# Side-chain replacements in a minibinder against KhpA

The binder covered a helical face of KhpA, an RNA-binding protein from the Microgenomates group. On this face, leucine, isoleucine, valine and phenylalanine side chains lie alongside polar and basic ones.

Target sequence: MKNLLEFILIHLVNFPDDVGVEETVGDREDVYTISVNAADIGRIIGKAGNTIQSIRSIAKVRAMKEHRLIRILVKEPEVSEQSLETSLE

Starting minibinder, 63 residues: QSRAEAFEKLVEKLMKRGLSPSAAYFVINLLTYDDPDFDFSDFSDEEIEELVEAARELAERIQ

At the outset, the binder's second helix lay against target Phe7, Ile8, Ile58, Val61 and Arg62. The following loop reached target Asn3 and Lys65, and the third helix ran from target Met64 past Ser54 to His11 and Leu12. Each variant was made from the running best, initially this starting design, and compared with it. All structures and all effects on binding were computed rather than measured.

## F43H+L58A

F43H+L58A was predicted to be severely damaging. Binder Phe43 had rested against target Val61 and Lys65, and binder Leu58 against target Leu12 and Ser54. The variant could not be placed reliably on the target. Both replacements reduced hydrophobic surface, a plausible cause, but their effects could not be separated.

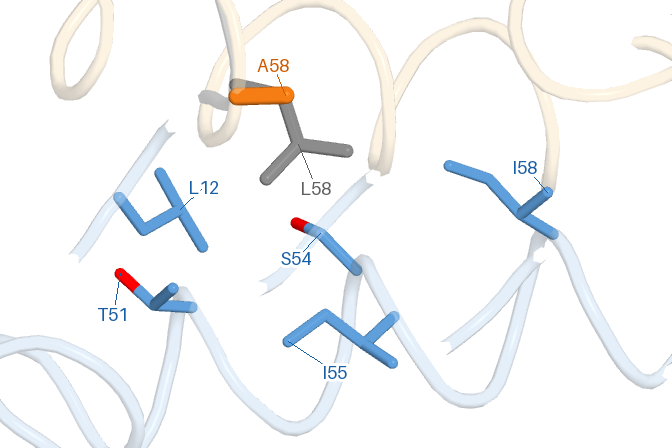
L58A, with the old side chain in gray, the new one in orange, and target Leu12, Thr51, Ser54, Ile55 and Ile58 in blue. Each close-up shows one of several predicted models, with close polar atoms joined by dashes; the description keeps to bonds found in a majority of the models.

## E47F

E47F was predicted to be tolerated, without benefit, and was not kept. In the third helix, phenylalanine touched target Val61 and Met64 just as glutamate had. Elsewhere, binder Asp39 gained a salt bridge and a backbone hydrogen bond to target Lys65, while binder Asp34 lost its packing against target Asn3. The ring itself found no new partner.

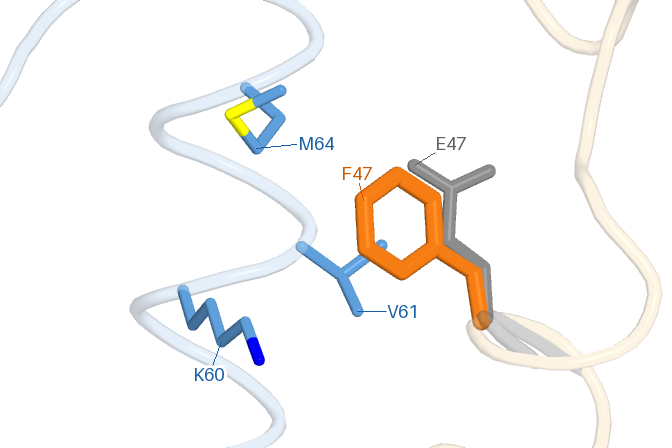
E47F beside target Lys60, Val61 and Met64.

## D39E

Predicted affinity was essentially unchanged by D39E, and the running best stood. Asp39, in the binder's loop, had only grazed target Lys65, and the longer glutamate made no lasting contact, so there was apparently little to lose.

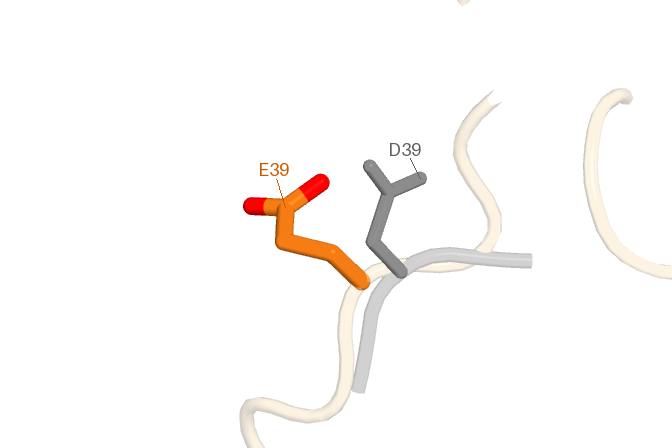
D39E, with no target residue near enough to be drawn.

## L31M

L31M brought neither a predicted gain nor a loss and was set aside. Leu31, in the binder's second helix, lay against target Val61 and Arg62, with a backbone hydrogen bond to the latter. Methionine preserved these contacts and also reached target Ile58, suggesting that a flexible hydrophobic chain could stand in for leucine.

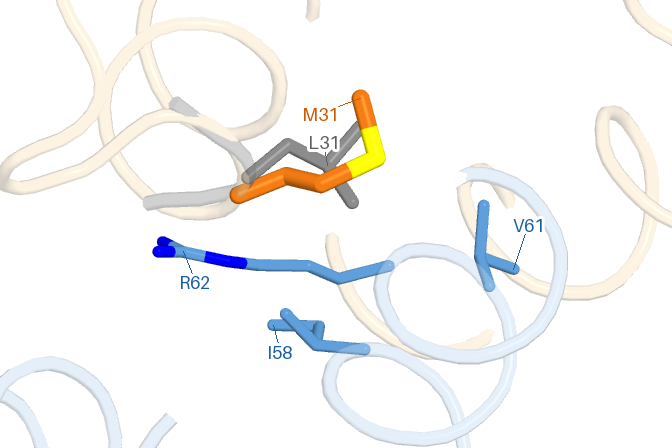
L31M among target Ile58, Val61 and Arg62.

## T32D+F38D+L58W

A large predicted loss followed T32D+F38D+L58W, and no dependable model of the complex emerged. Binder Thr32 had skimmed target Arg62, binder Phe38 had leaned on target Lys65, and binder Leu58 had met target Leu12 and Ser54. Tryptophan may have been too bulky, or the aspartates may have cost packing and crowded an already acidic stretch with charge.

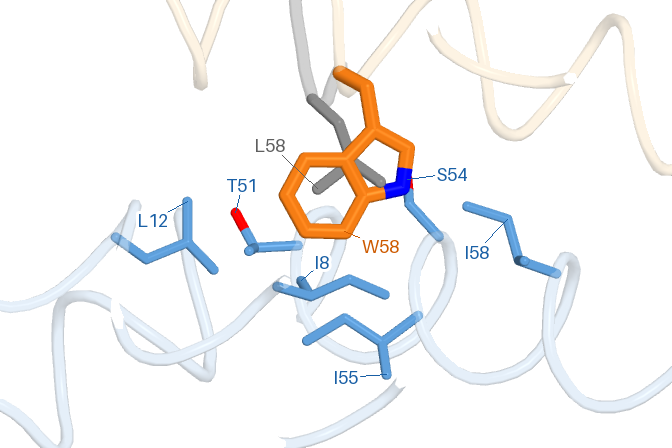
L58W with target Ile8, Leu12, Ser54, Ile55 and Ile58.

## D42N

D42N was predicted to be neutral and was not adopted. This loop residue hydrogen-bonded to target Lys65 through the backbone both before and after, which probably explains why its charge was dispensable.

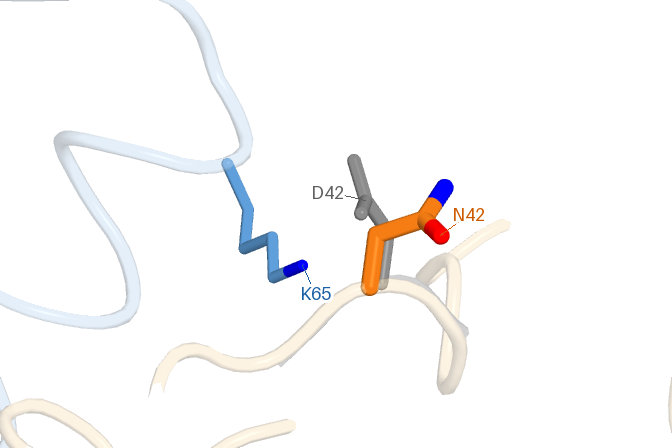
D42N next to target Lys65.

## L31I+L51F

Predicted affinity was lower with L31I+L51F. Binder Ile31 kept leucine's contacts and added target Ile58, while Phe51, in the binder's third helix, stayed against target Val61. Binder Asp34 and Phe38 gained contacts with target Arg62, but hydrogen bonds from binder Tyr33 to target Arg62 and from binder Asp34 to target Asn3 disappeared. Either new shape may have displaced the loop.

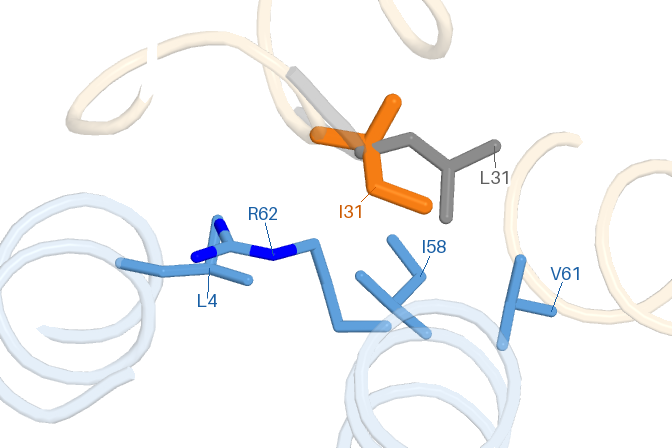
L31I with target Leu4, Ile58, Val61 and Arg62.

## A54E

A54E alone was predicted to be highly damaging. The methyl group of Ala54, in the binder's third helix, had nestled against target Ser54 and Ile58. With glutamate, the binder's placement became uncertain. The site probably lacked room for a long side chain, especially one bringing charge to a hydrophobic surface.

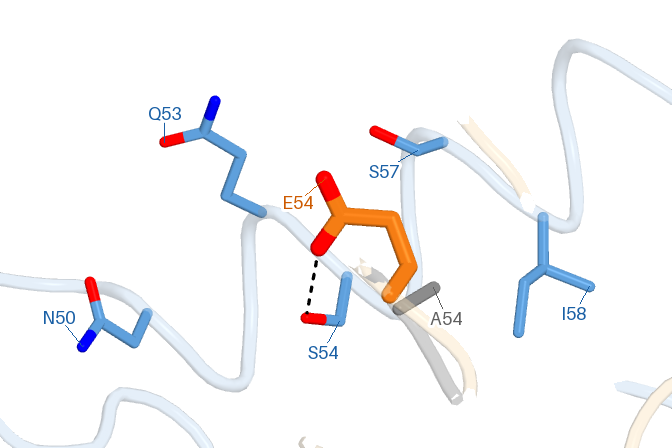
A54E near target Asn50, Gln53, Ser54, Ser57 and Ile58.

## L31Y

L31Y gave a predicted loss. Tyrosine retained leucine's packing, reached target Leu4 and Ile58, and hydrogen-bonded to the latter's backbone. However, binder residues 31 and 33 lost their backbone hydrogen bonds to target Arg62, binder Tyr33 left target Leu4, and binder Leu51 left target Val61. The large ring seemingly made its contacts at its neighbors' expense.

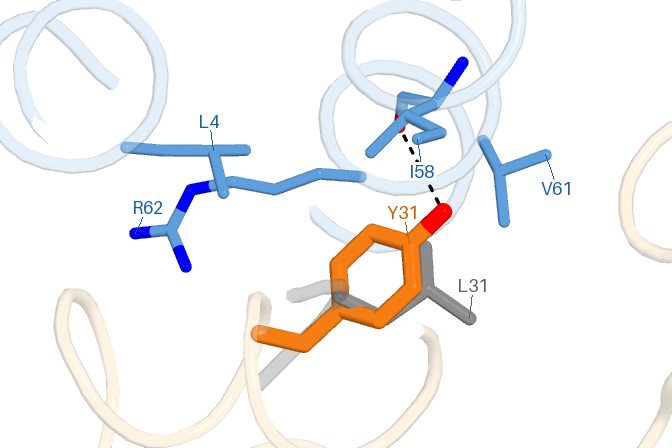
L31Y against target Leu4, Ile58, Val61 and Arg62.

## D42S+E57P

The pair D42S+E57P was predicted to be damaging. Binder Ser42 kept the backbone hydrogen bond to target Lys65 and also bonded through its side chain. Binder Glu57 had lain along target Asn50, Thr51 and Ser54, hydrogen-bonding to the threonine, whereas proline merely brushed the serine. Lacking an amide hydrogen, proline may also have distorted the third helix, although it was not tried alone.

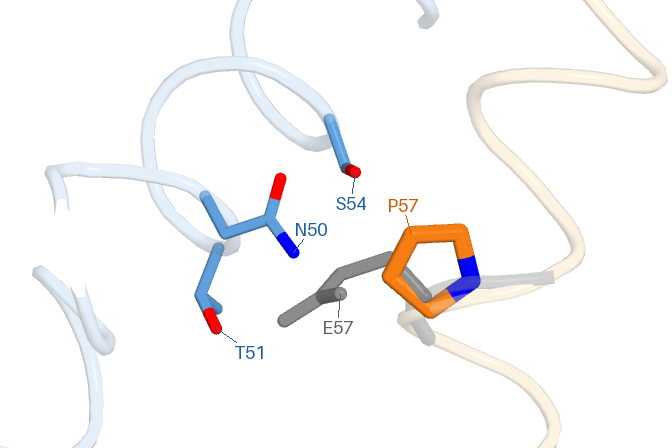
E57P facing target Asn50, Thr51 and Ser54.

## D42G+E57V

D42G+E57V was predicted to be tolerated, leaving the starting design as the running best. Glycine gave up the backbone hydrogen bond to target Lys65, but binder Asp39 formed one instead. Valine preserved the packing of binder Glu57 without its hydrogen bond to target Thr51, which therefore appeared dispensable.

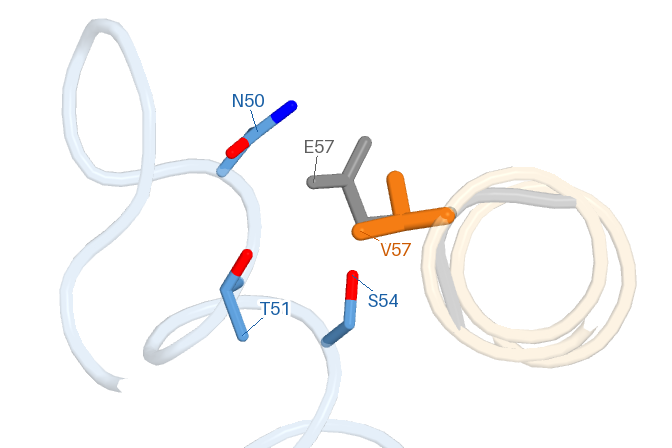
E57V alongside target Asn50, Thr51 and Ser54.

## T32S

T32S was predicted to be advantageous, and this variant became the running best. At the end of the second helix, serine made only marginal contact with target Arg62, as threonine had. Elsewhere, binder Asp39 gained a backbone hydrogen bond to target Lys65, and binder Ile62 reached target Ile8. The binder may have settled differently, but the serine's own contacts did not explain the result.

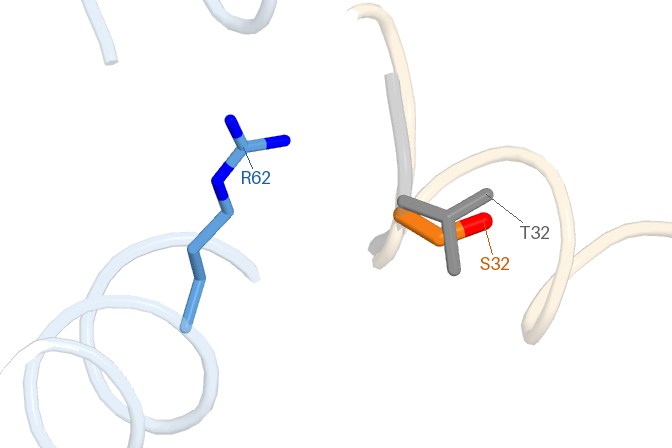
T32S near target Arg62.

## L58N

Made on the T32S background, L58N left predicted affinity far lower. Binder Leu58 had touched target Ser54 in the running best, whereas asparagine held no stable contact. Binder Phe43 and Glu47 also parted from target Val61, although binder Glu50 moved onto it. These distant shifts suggested that leucine helped seat the whole third helix, a role poorly suited to a polar residue that is a weak helix former.

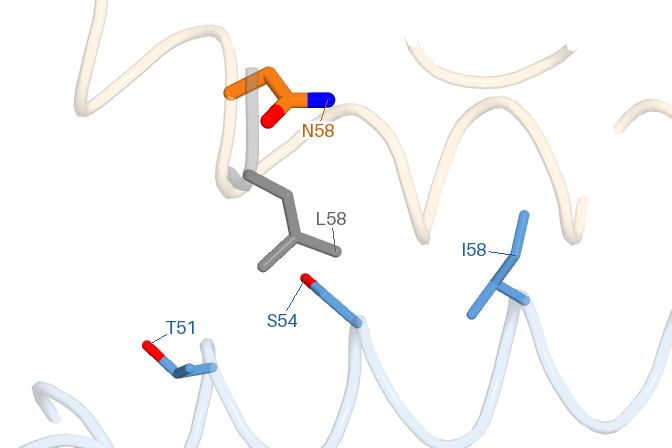
L58N with target Thr51, Ser54 and Ile58.

## L31H+L51R

L31H+L51R produced a large predicted loss. Both binder leucines had adjoined target Val61, and the variant had no trustworthy bound arrangement. Burying polar or charged groups around that valine would be expected to be costly, though neither replacement could be blamed individually.

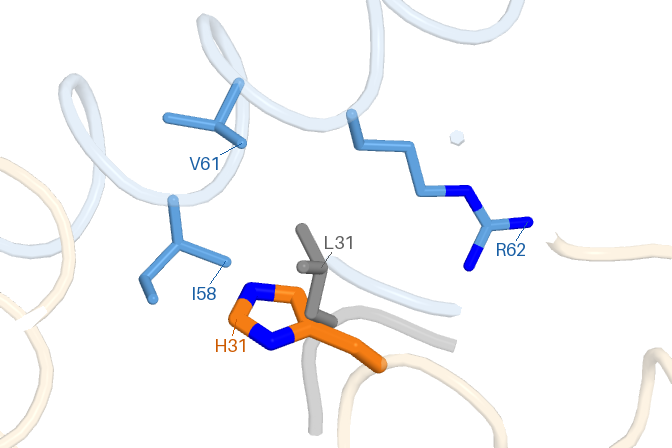
L31H, with the variant laid onto the earlier design's pose, beside target Ile58, Val61 and Arg62.

## D35I+D42P

With D35I+D42P, predicted affinity was lower. Isoleucine removed a like-charge pairing between binder Asp35 and target Glu66 and contacted target Arg62. Proline, like binder Asp42 in the running best, scarcely reached target Lys65. Binder Ser41 gained a hydrogen bond to that lysine, but binder Leu31 and Asp39 lost their backbone hydrogen bonds to the target, perhaps because the loop had changed shape.

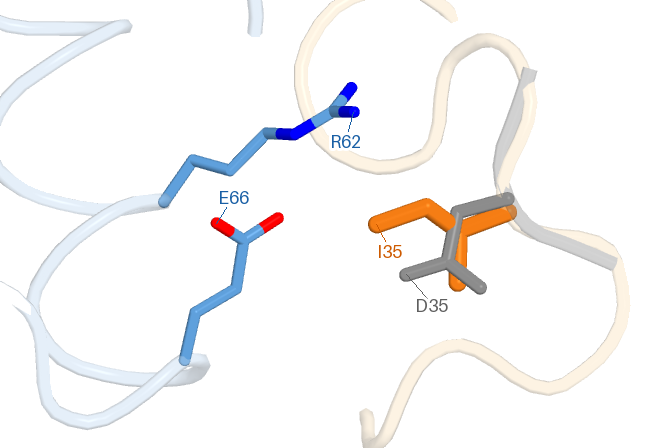
D35I near target Arg62 and Glu66.

## E50D+I62M

E50D+I62M yielded a predicted gain, and both replacements joined T32S in the running best. Near the end of the third helix, methionine kept isoleucine's contacts with target Ile8, His11 and Leu12 and extended to target Phe7. The shorter binder Asp50 lost glutamate's salt bridge to target Lys60, and binder Leu30 and Arg61 lost some packing. Methionine's reach offered a plausible explanation, but no variant isolated it.

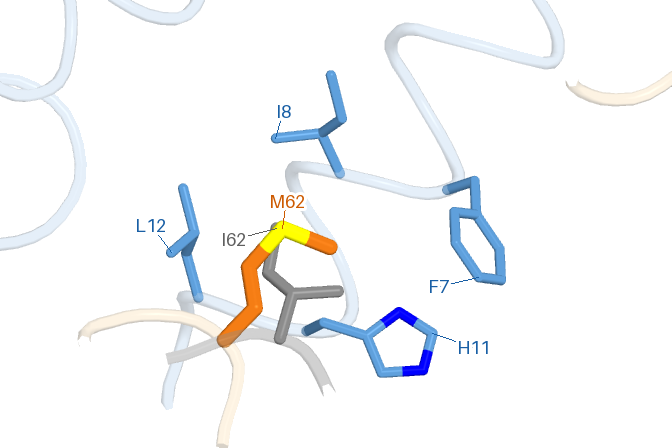
I62M against target Phe7, Ile8, His11 and Leu12.

## K9E+E53K+E57Q

Predicted affinity was higher with K9E+E53K+E57Q, and all three were carried forward. Binder position 9, in the first helix, still had no lasting target contact, and position 53 still only grazed target Ser54. Binder Gln57 kept contact with that serine but released target Asn50 and Thr51. Meanwhile, binder Leu30 and Leu31 closed onto target Ile58. The replaced residues' own contacts did not account for the predicted gain, which may have been indirect.

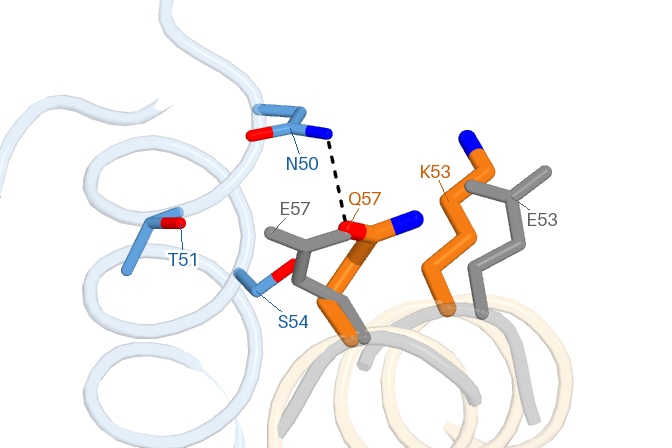
E57Q and E53K with target Asn50, Thr51 and Ser54.

## K9E+T32S+E50D+E53K+E57Q+I62M

The overall best design carried these six replacements and showed a large predicted gain over the start. In its confidently modelled interface, binder Glu46 and Asp50 both formed salt bridges with target Lys60.

Final sequence: QSRAEAFEELVEKLMKRGLSPSAAYFVINLLSYDDPDFDFSDFSDEEIEDLVKAARQLAERMQ

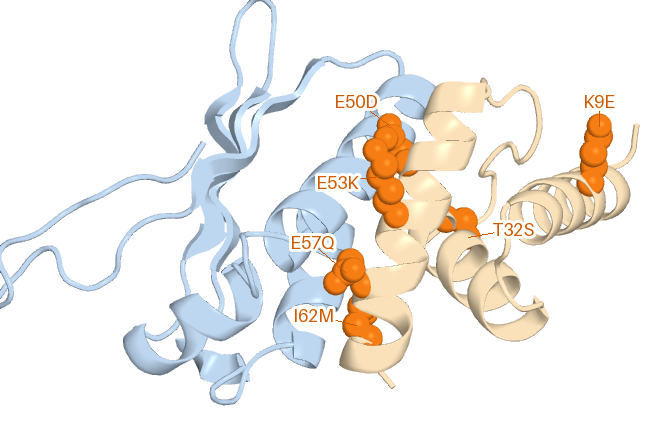
The whole final complex, with the target in pale blue, the binder in pale orange and the side chains that differ from the start as orange spheres.

## What KhpA wants from a binder

The predictions favored hydrophobic side chains of fitting size across the interface. The clearest cases were a small alanine at binder position 54, against target Ile58, and leucine at binder position 58, against target Leu12 and Ser54. Leucine or methionine suited binder position 31. Binder Phe43 and Leu51, beside target Val61, also seemed worth keeping, although they were replaced only in combinations. Binder Leu30, Tyr33 and Arg61 made broad contacts but were never varied.

Toward the edges, the predictions favored serine at binder position 32 and, together with Asp50, methionine at 62. Binder positions 39, 42, 47 and 57 accepted some change. The predictions argued against glutamate at 54, asparagine at 58 and tyrosine at 31. Less directly, they disfavored alanine or tryptophan at 58, polar replacements for the leucines around target Val61, and proline at binder position 42 or 57.